Student: The target is a twin-arginine translocation pathway signal protein from Gammaproteobacteria, and the binder is a 64-residue minibinder.

Target sequence: MQRRQFIKSAVGVGIGLAVGSAVWNSIPSGESPLTLAAARDALARVIADNRASAGQWSLAMVFEHMAQSIEYSMLGYPEHKPAWFKATIGAGVFALFSEKGRMKHNLAEAIPGAPALSGTDVTVQYQRLQAAIDAFEQYEGELQPHFAYGQLSKAQYVQAHVMHIFNHLKDVV

Starting design: GLSPEERDREQEKINDEIAKATVRQAQALGVSDPKDLRYVYEQAMIVLRMAFGQIDDYDYDGVA

Backbone model:
């Protein structure tokens, strides 16, 4: 089957599969897997280098936000995008991010329905974030649907959390 | 073989077909507001263009 005919055949199965088909037939992925260890190392360097937030949120708030996101993957997100959004846009966007190995999103956008970010102590929020990562890594229960991407496997959630951390760290210099 | 411009036009036809199917999926899930259906089409086209390397990075709102 030529690439174009295969891609046209995938139209009936959804945008997420069409995105995966595009990369499958074009170029093999050579990117290293995103890991919790790499995320931990990057966060530890932020602290060791005494880096600061250049974005809208303070560093404490950035850590608080990332901790919230990870905690909600185990406890359940307070608000969700509509089912149609998750089935169409959410699935396609997650497939794109997973294929590229990176996320690009609005870094000042809070999790829908989450408590307002109020963190002021970088050490406290860093410890909360480390605890969230540790809990997630050891978690063997049923993971909750992502508020935008819908149901994710453990491996997909590792990718989502690590990409999310790295995207926010682009503003931490 | 097709020229680069002809390949882009052919890819856009495929992208359009997939984006329209994505709109039909949203309709089957109960979406009727034309603004929401237009949003689905537009976002699907952006995702597909990025997946096929036709455009560069794009910031997505409300997804992380």
């Amino acid at each position: 089957m030529q690439r174009r005919q295969f891609i046209k055949s995938a139209v009936g199965v959804g945008i997420g599969l069409a995105v995966g088909s595009a990369v499958w037939n074009s170029i093999p992925s050579g990117e290293s897997p995103l890991t919790l260890a790499a995320a931990r190392d990057a966060l530890a360097r932020v602290i060791a280098d005494n880096r600061a937030s250049a974005g809208q949120w303070s560093l404490a708030m950035v850590f608080e936000h990332m901790a919230q996101s990870i905690e909600y993957s185990m406890l359940g997100y307070p608000e969700h995008k509509p089912a149609w959004f998750k089935a169409t846009i959410g699935a396609g966007v997650f497939a794109l991010f997973s294929e590229k190995g990176r996320m690009k999103h609005n870094l000042a956008e809070a999790i829908p329905g989450a408590p307002a970010l109020s963190g002021t102590d970088v050490t406290v929020q860093y410890q909360r974030l480390q605890a969230a990562i540790d809990a997630f890594e050891q978690y063997e229960g049923e993971l909750q649907p992502h508020f935008a991407y819908g149901q994710l496997s453990k491996a997909q959630y590792v990718q989502a959390h690590v990409m999310h951390i790295f995207n926010h760290l682009k503003d931490v210099v | 073989g097709l020229s680069p411009e002809e390949r882009d036009r052919e890819q856009e036809k495929i992208n359009d077909e997939i984006a329209k199917a994505t709109v039909r999926q949203a309709q089957a899930l109960g979406v009727s507001d034309p603004k929401d259906l237009r949003y689905v089409y537009e976002q699907a086209m952006i995702v597909l263009r990025m997946a096929f390397g036709q455009i560069d990075d794009y910031d997505y709102d409300g997804v992380a």

How does this design sit on the target?

Tutor: The structures are predictions, and every change in binding comes from a computational model's assessment of them. The binder uses two helices and a tail. On helix 1, I14 and I18 lie against the target's N-terminal region. Binder residues L29, V31, D36, Y39 and V40 gather around target W84. Further along helix 2, Q43 meets target I89, V47 sits against target I15 and G92, and M50 touches target L96. In the tail, Y60 covers target V93, L96 and F97, while the binder's backbone makes hydrogen bonds with target K104, E109, Y149 and H164.

Student: Taking that as the working design, what happens with I14V, L29Q and A51L together?

Tutor: This mutant is predicted to bind far worse. Originally, I14 touches target R4 and K8, L29 touches target W84, and A51 touches target V19. The mutant cannot be placed reliably, so there are no new contacts to compare, and none of the mutations can be singled out.

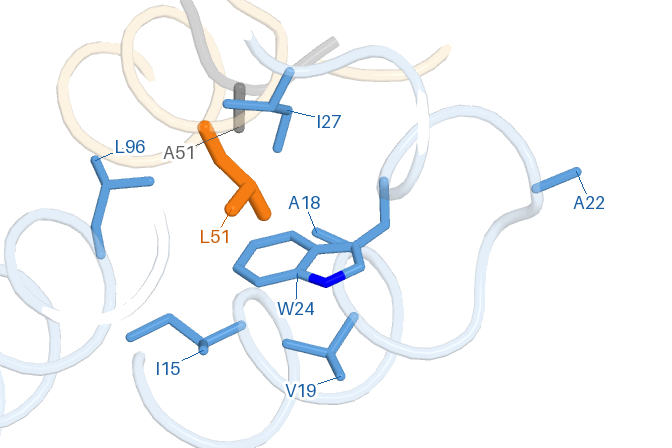
The A51L site with target A18, V19 and A22, showing the old side chain in gray, the new one in orange and target residues in blue. Here and below, any dashes link polar atoms that lie close in one sampled model; some don't hold up in repeat predictions, and the text doesn't count them.

Student: What about E10L, Q43M and Y58F?

Tutor: They score far below the starting design, which stays in place. E10 in helix 1 and Y58 in the tail only graze target R4 and K104, respectively, whereas Q43 rests on target I89. That makes position 43 a suspect, but the mutant has no dependable bound structure to confirm it.

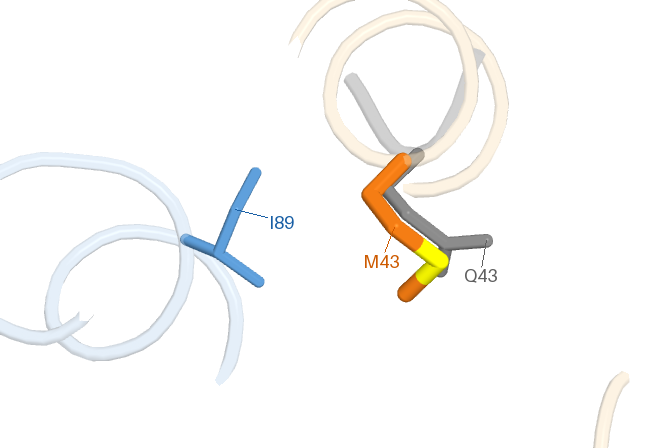
Q43M beside target I89.

Student: And V47W alone?

Tutor: Predicted binding is far worse. The tryptophan reaches target L96 and hydrogen bonds to the backbone of G92, but gives up valine's contact with I15. Nearby, binder L48 loses target I15 and binder A51 loses target V19. The ring is probably too bulky for this spot, making its own contacts at its neighbors' expense.

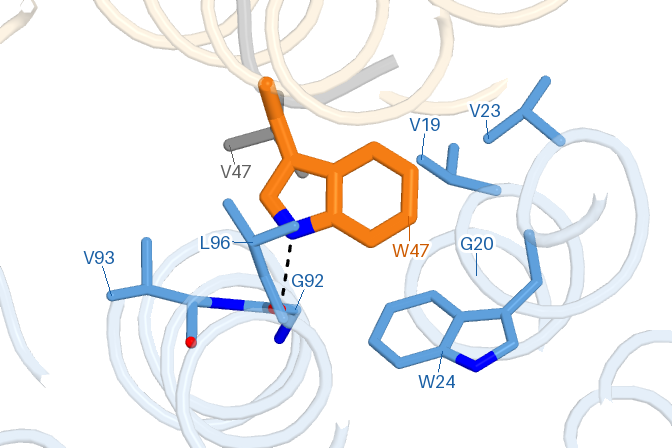
V47W with target G92, V93 and L96.

Student: What does D59T do in the tail?

Tutor: It is predicted to bind better and becomes the working design. Aspartate forms a salt bridge with target K104; threonine lies against both K104 and H105. Binder D57 takes over the salt bridge, and D61 gains a hydrogen bond to target N106, although V63 leaves target F85, V93 and F97. Removing a charge from this acidic stretch may let the tail settle more comfortably.

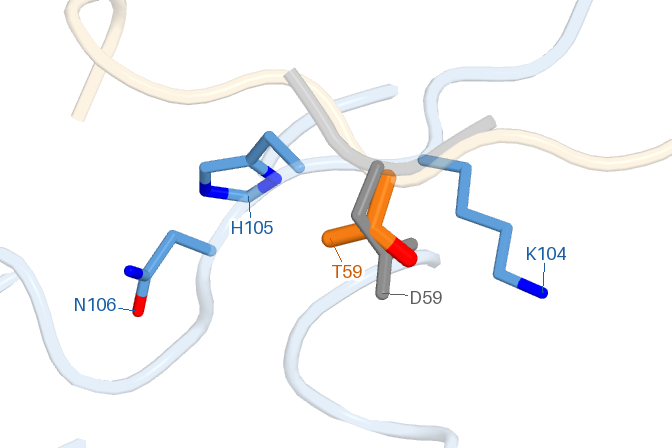
D59T next to target K104, H105 and N106.

Student: With T59 in place, how does A26G fare?

Tutor: It falls far below the working design. A26 only brushes target W84 and T88, and the mutant has no trustworthy placement, so contacts explain little. Glycine tends to destabilize helices, and it may loosen helix 1 here.

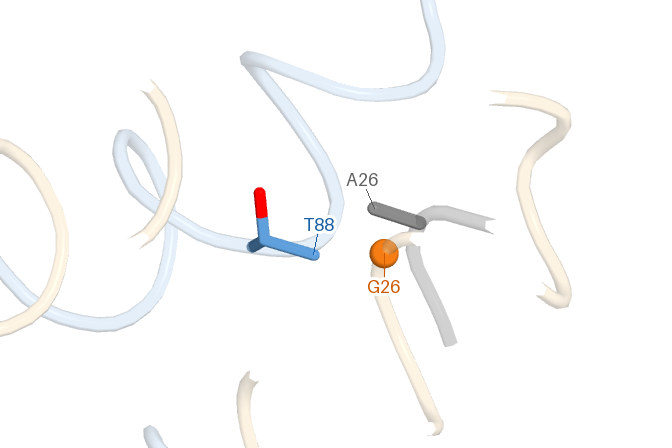
A26G, laid onto the earlier design's pose, near target T88.

Student: What about F52N in helix 2?

Tutor: Predicted binding is about the same, and F52 stays. Phenylalanine contacts target R3, I7 and A22, while asparagine merely skims R4 and F6. The ring's contacts apparently contribute little in this design.

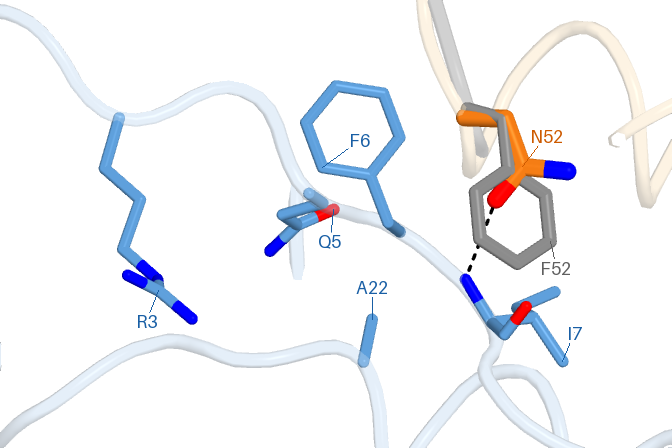
F52N with target R3, F6, I7 and A22.

Student: And V63S, near the end of the tail?

Tutor: That mutant is predicted to bind far worse. In the working design, V63 nestles against target H105, A148 and Y149, with a backbone hydrogen bond to E109. With serine, no convincing bound arrangement emerges. A small polar side chain probably cannot supply the nonpolar packing that holds this end down.

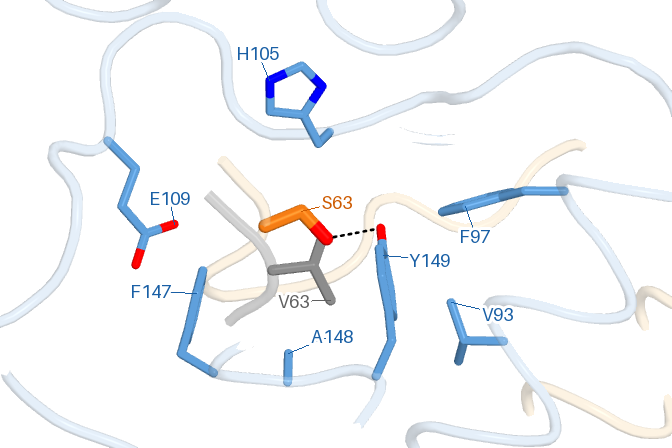
V63S among target H105, E109, A148 and Y149.

Student: How do A21L, V40T and V47E do together?

Tutor: They score far below the working design. L21 gains a firmer contact with target V11, while T40 keeps only a faint one with target W84. E47 touches target I15, I89, G92 and V93 and hydrogen bonds to the backbone of V93. Burying a carboxylate among those nonpolar residues is a likely cost, though the combination does not isolate it.

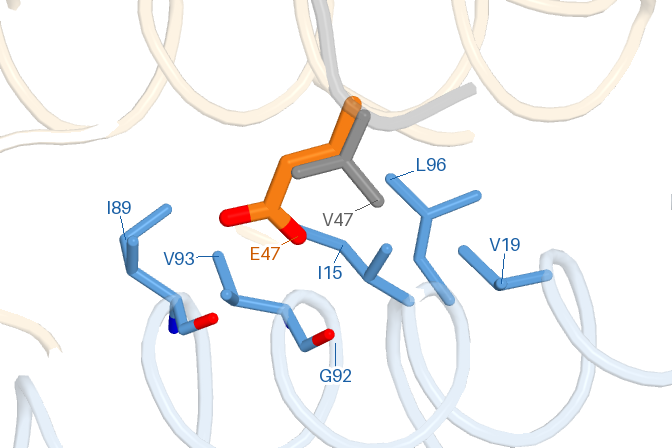
V47E amid target I15, I89, G92 and V93.

Student: What about I14E, D36Y and A64H?

Tutor: The mutant scores level with the working design, and none of these is carried forward. E14 keeps target R4 and I7 but loses K8, and Y36 touches target W84 as aspartate does. Binder A64 already hydrogen bonds through its backbone to target H65, H105, E109 and H164; histidine adds packing there and extends the bonding to H146 and Y149. A busier interface need not be a better one, though opposing effects could also be cancelling.

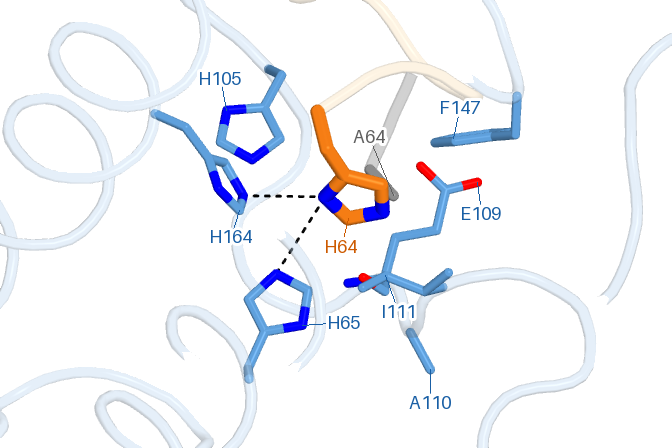
A64H with target H65, H105, E109 and H164.

Student: What does D61S do?

Tutor: It leaves predicted binding essentially unchanged, so D61 remains. Aspartate hydrogen bonds to target N106 but sits near the negative charge of E109. Serine hardly reaches either, so losing the bond may offset relieving the repulsion.

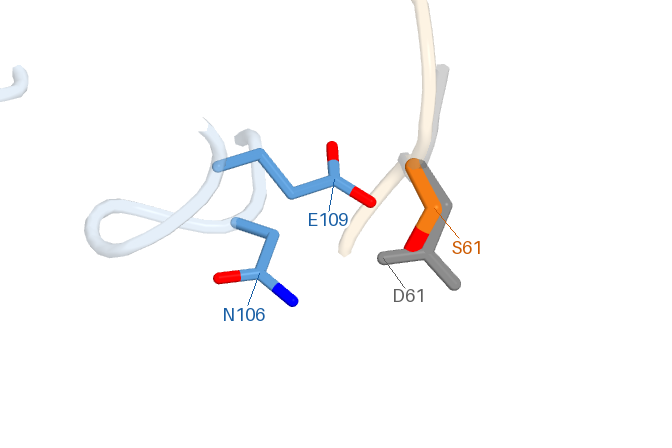
D61S near target N106 and E109.

Student: And Q43F?

Tutor: This one is predicted to bind far worse. Glutamine lies against target I89, and a nonpolar replacement might seem suitable, yet the mutant finds no reliable position on the target. Since the mutant containing Q43M also scores poorly, glutamine's polar tip or particular shape may matter. The contacts do not show why.

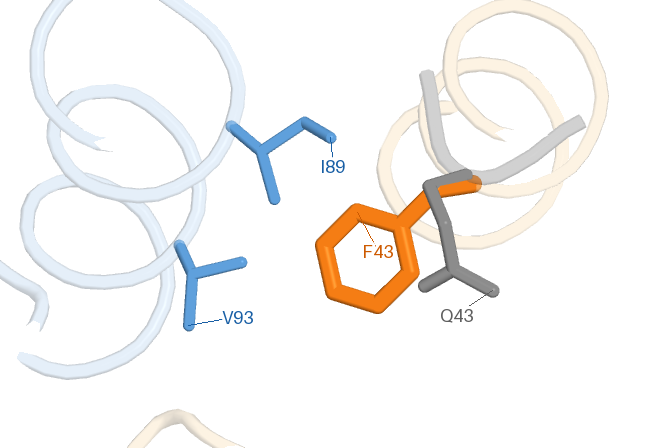
Q43F beside target I89 and V93.

Student: How does V47I compare?

Tutor: It scores above the working design and is kept alongside D59T. Isoleucine retains valine's contacts with target I15 and G92 and adds I89 and V93. Glycine has no side chain, so target G92 plausibly leaves a shallow hollow. An extra carbon seems to fill it without tryptophan's bulk or glutamate's charge.

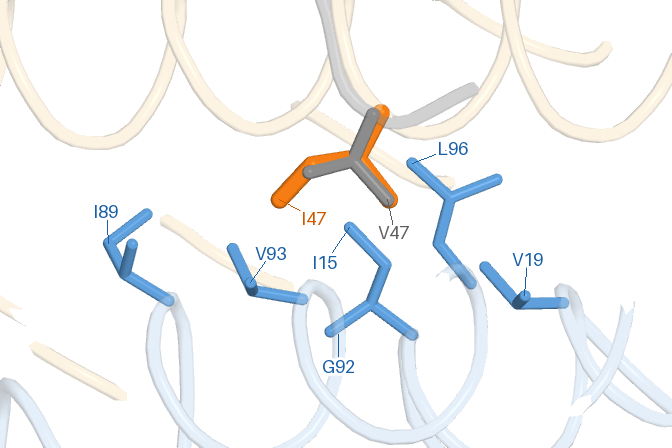
V47I with target I15, I89, G92 and V93.

Student: What about Y60F?

Tutor: The mutant is predicted to bind better, and F60 joins the working design. Both rings lie on target V93, L96 and F97, and the backbone hydrogen bonds with K104 and N106 persist. Those unchanged contacts do not explain the gain, but dropping the hydroxyl may make the ring easier to bury on a nonpolar patch.

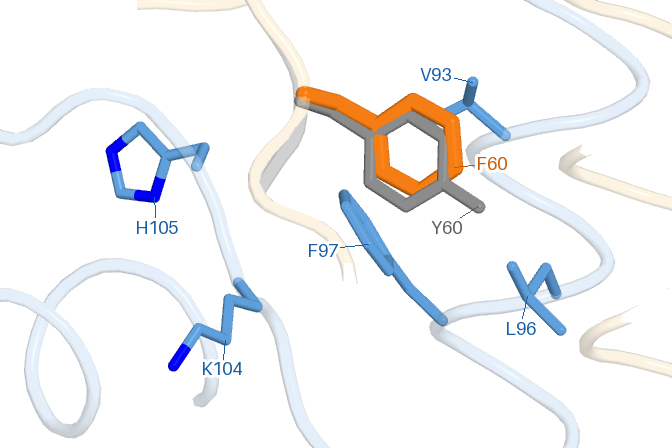
Y60F against target V93, L96 and F97.

Student: What happens with E17L in helix 1?

Tutor: It scores about the same, and E17 stays. Glutamate contacts target I7, whereas leucine only just reaches V11. Extra hydrophobicity presumably offers little when the side chain has so little to rest on.

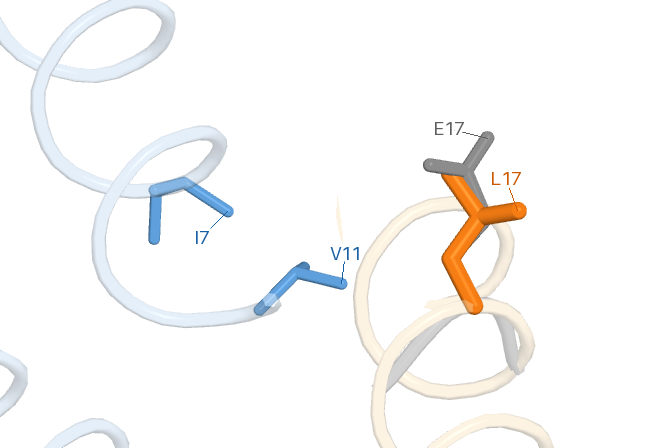
E17L near target I7 and V11.

Student: And D57W in the tail?

Tutor: It is predicted to bind worse. Tryptophan spreads over target F97, K100, R102 and K104, but the salt bridge to K104 disappears, as does the backbone hydrogen bond from binder M50 to target K100. This positively charged patch seems to suit an acid better than a large ring.

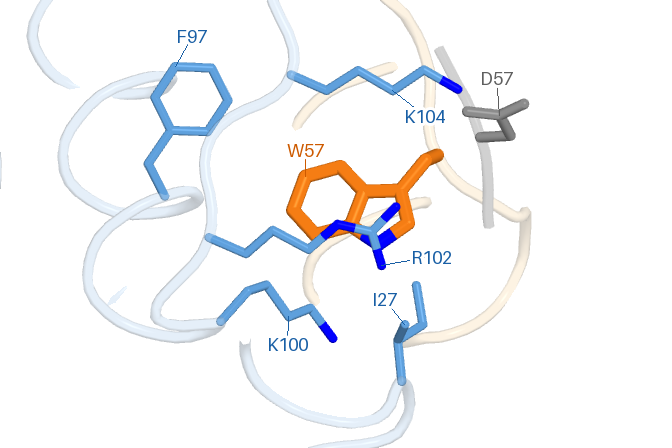
D57W with target F97, K100, R102 and K104.

Student: What do I14D, V31A and A51M do together?

Tutor: They score above the working design, and all are carried forward. I14 by now only grazes target R3, while D14 contacts V11. In the loop between the helices, A31 still touches target W84. A51 touches target V19, whereas M51 reaches A95 and L96 and makes a backbone hydrogen bond to R4. Binder I18 also gains target I7, V11 and G14. Methionine's flexible reach may help, but the credit belongs to the set.

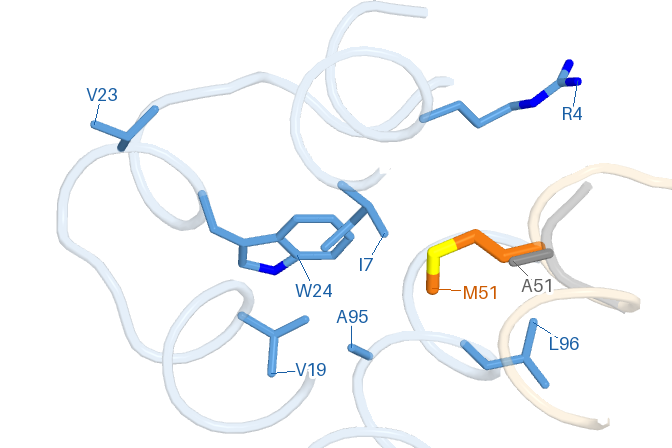
A51M with target R4, V19, A95 and L96.

Student: How about Q25L, M50F and F52W?

Tutor: Predicted binding is far worse, and the binder shifts on the target. Q25 rests on target G14 and L17, but L25 only skims K8. F50 keeps target L96 and K100 without the backbone hydrogen bond. W52 has no consistent partner, where F52 meets target R4, I7 and K8. Binder I18 loses its new contacts too. The larger rings or the loss of glutamine could each be responsible.

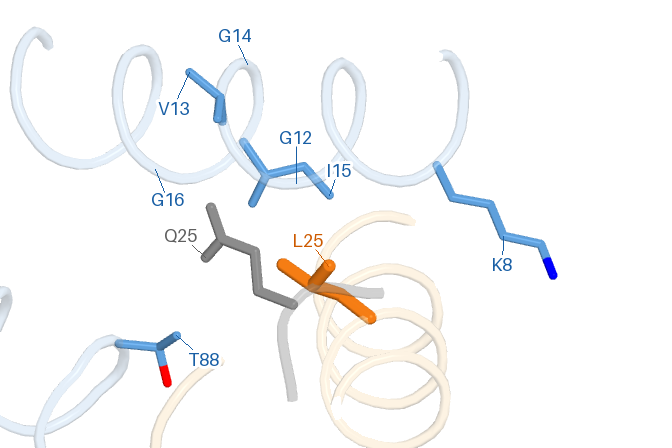
Q25L with target K8, G14 and I15.

Student: And Q25E alone?

Tutor: It scores on a par with the working design, so Q25 stays. Glutamate keeps target G14 and L17, adds G16, and hydrogen bonds to their backbone. The cost of stripping water from its charge may cancel the benefit of those bonds.

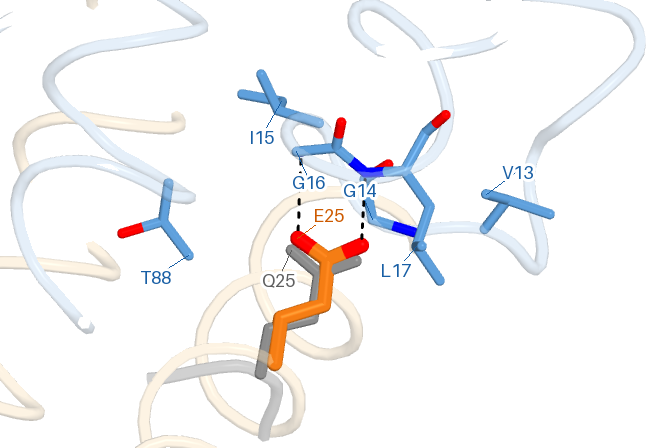
Q25E beside target G14, G16 and L17.

Student: Which design ranks best overall?

Tutor: The one carrying I14D, V31A, V47I, A51M, D59T and Y60F. It is predicted to bind far better than the start, and its interface is modelled with confidence.

Final design: GLSPEERDREQEKDNDEIAKATVRQAQALGASDPKDLRYVYEQAMIILRMMFGQIDDYTFDGVA

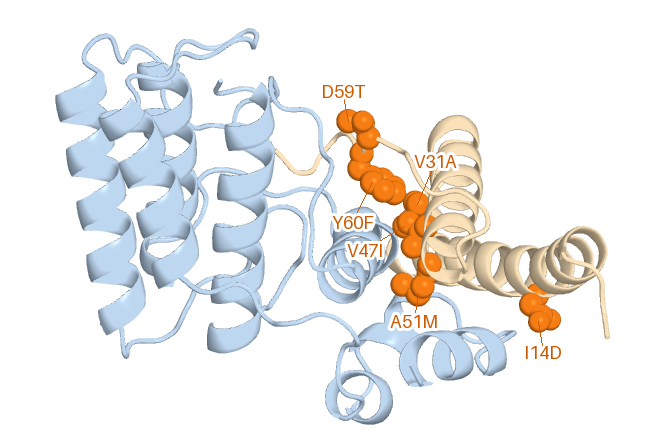
The whole final complex, with the target in pale blue, the binder in pale orange and side chains that differ from the start as orange spheres.

Student: So what does this target want from a binder?

Tutor: The predictions favor closely fitted nonpolar packing along the target's helical stretch from W84 to F97. Binder position 47 does best with a medium, branched side chain, isoleucine, over target G92. Position 60 prefers phenylalanine to tyrosine against target V93, L96 and F97. Glutamine at 43 and alanine at 26 are worth keeping, while methionine at 51 is supported only in company with D14 and A31.

In the tail, they favor backbone hydrogen bonds to the target, supported by an acid at 57 facing target K104, threonine at 59, and valine at 63 against target H105, A148 and Y149. Binder positions 17, 25, 52 and 61 each tolerate a substitution with little predicted change.

The changes to avoid are large rings at 43, 47 or 57, glycine at 26, serine at 63 and probably a buried charge at 47. Added contacts alone do not reliably improve predicted binding, and the mutations that score better on their own are small adjustments of size or polarity.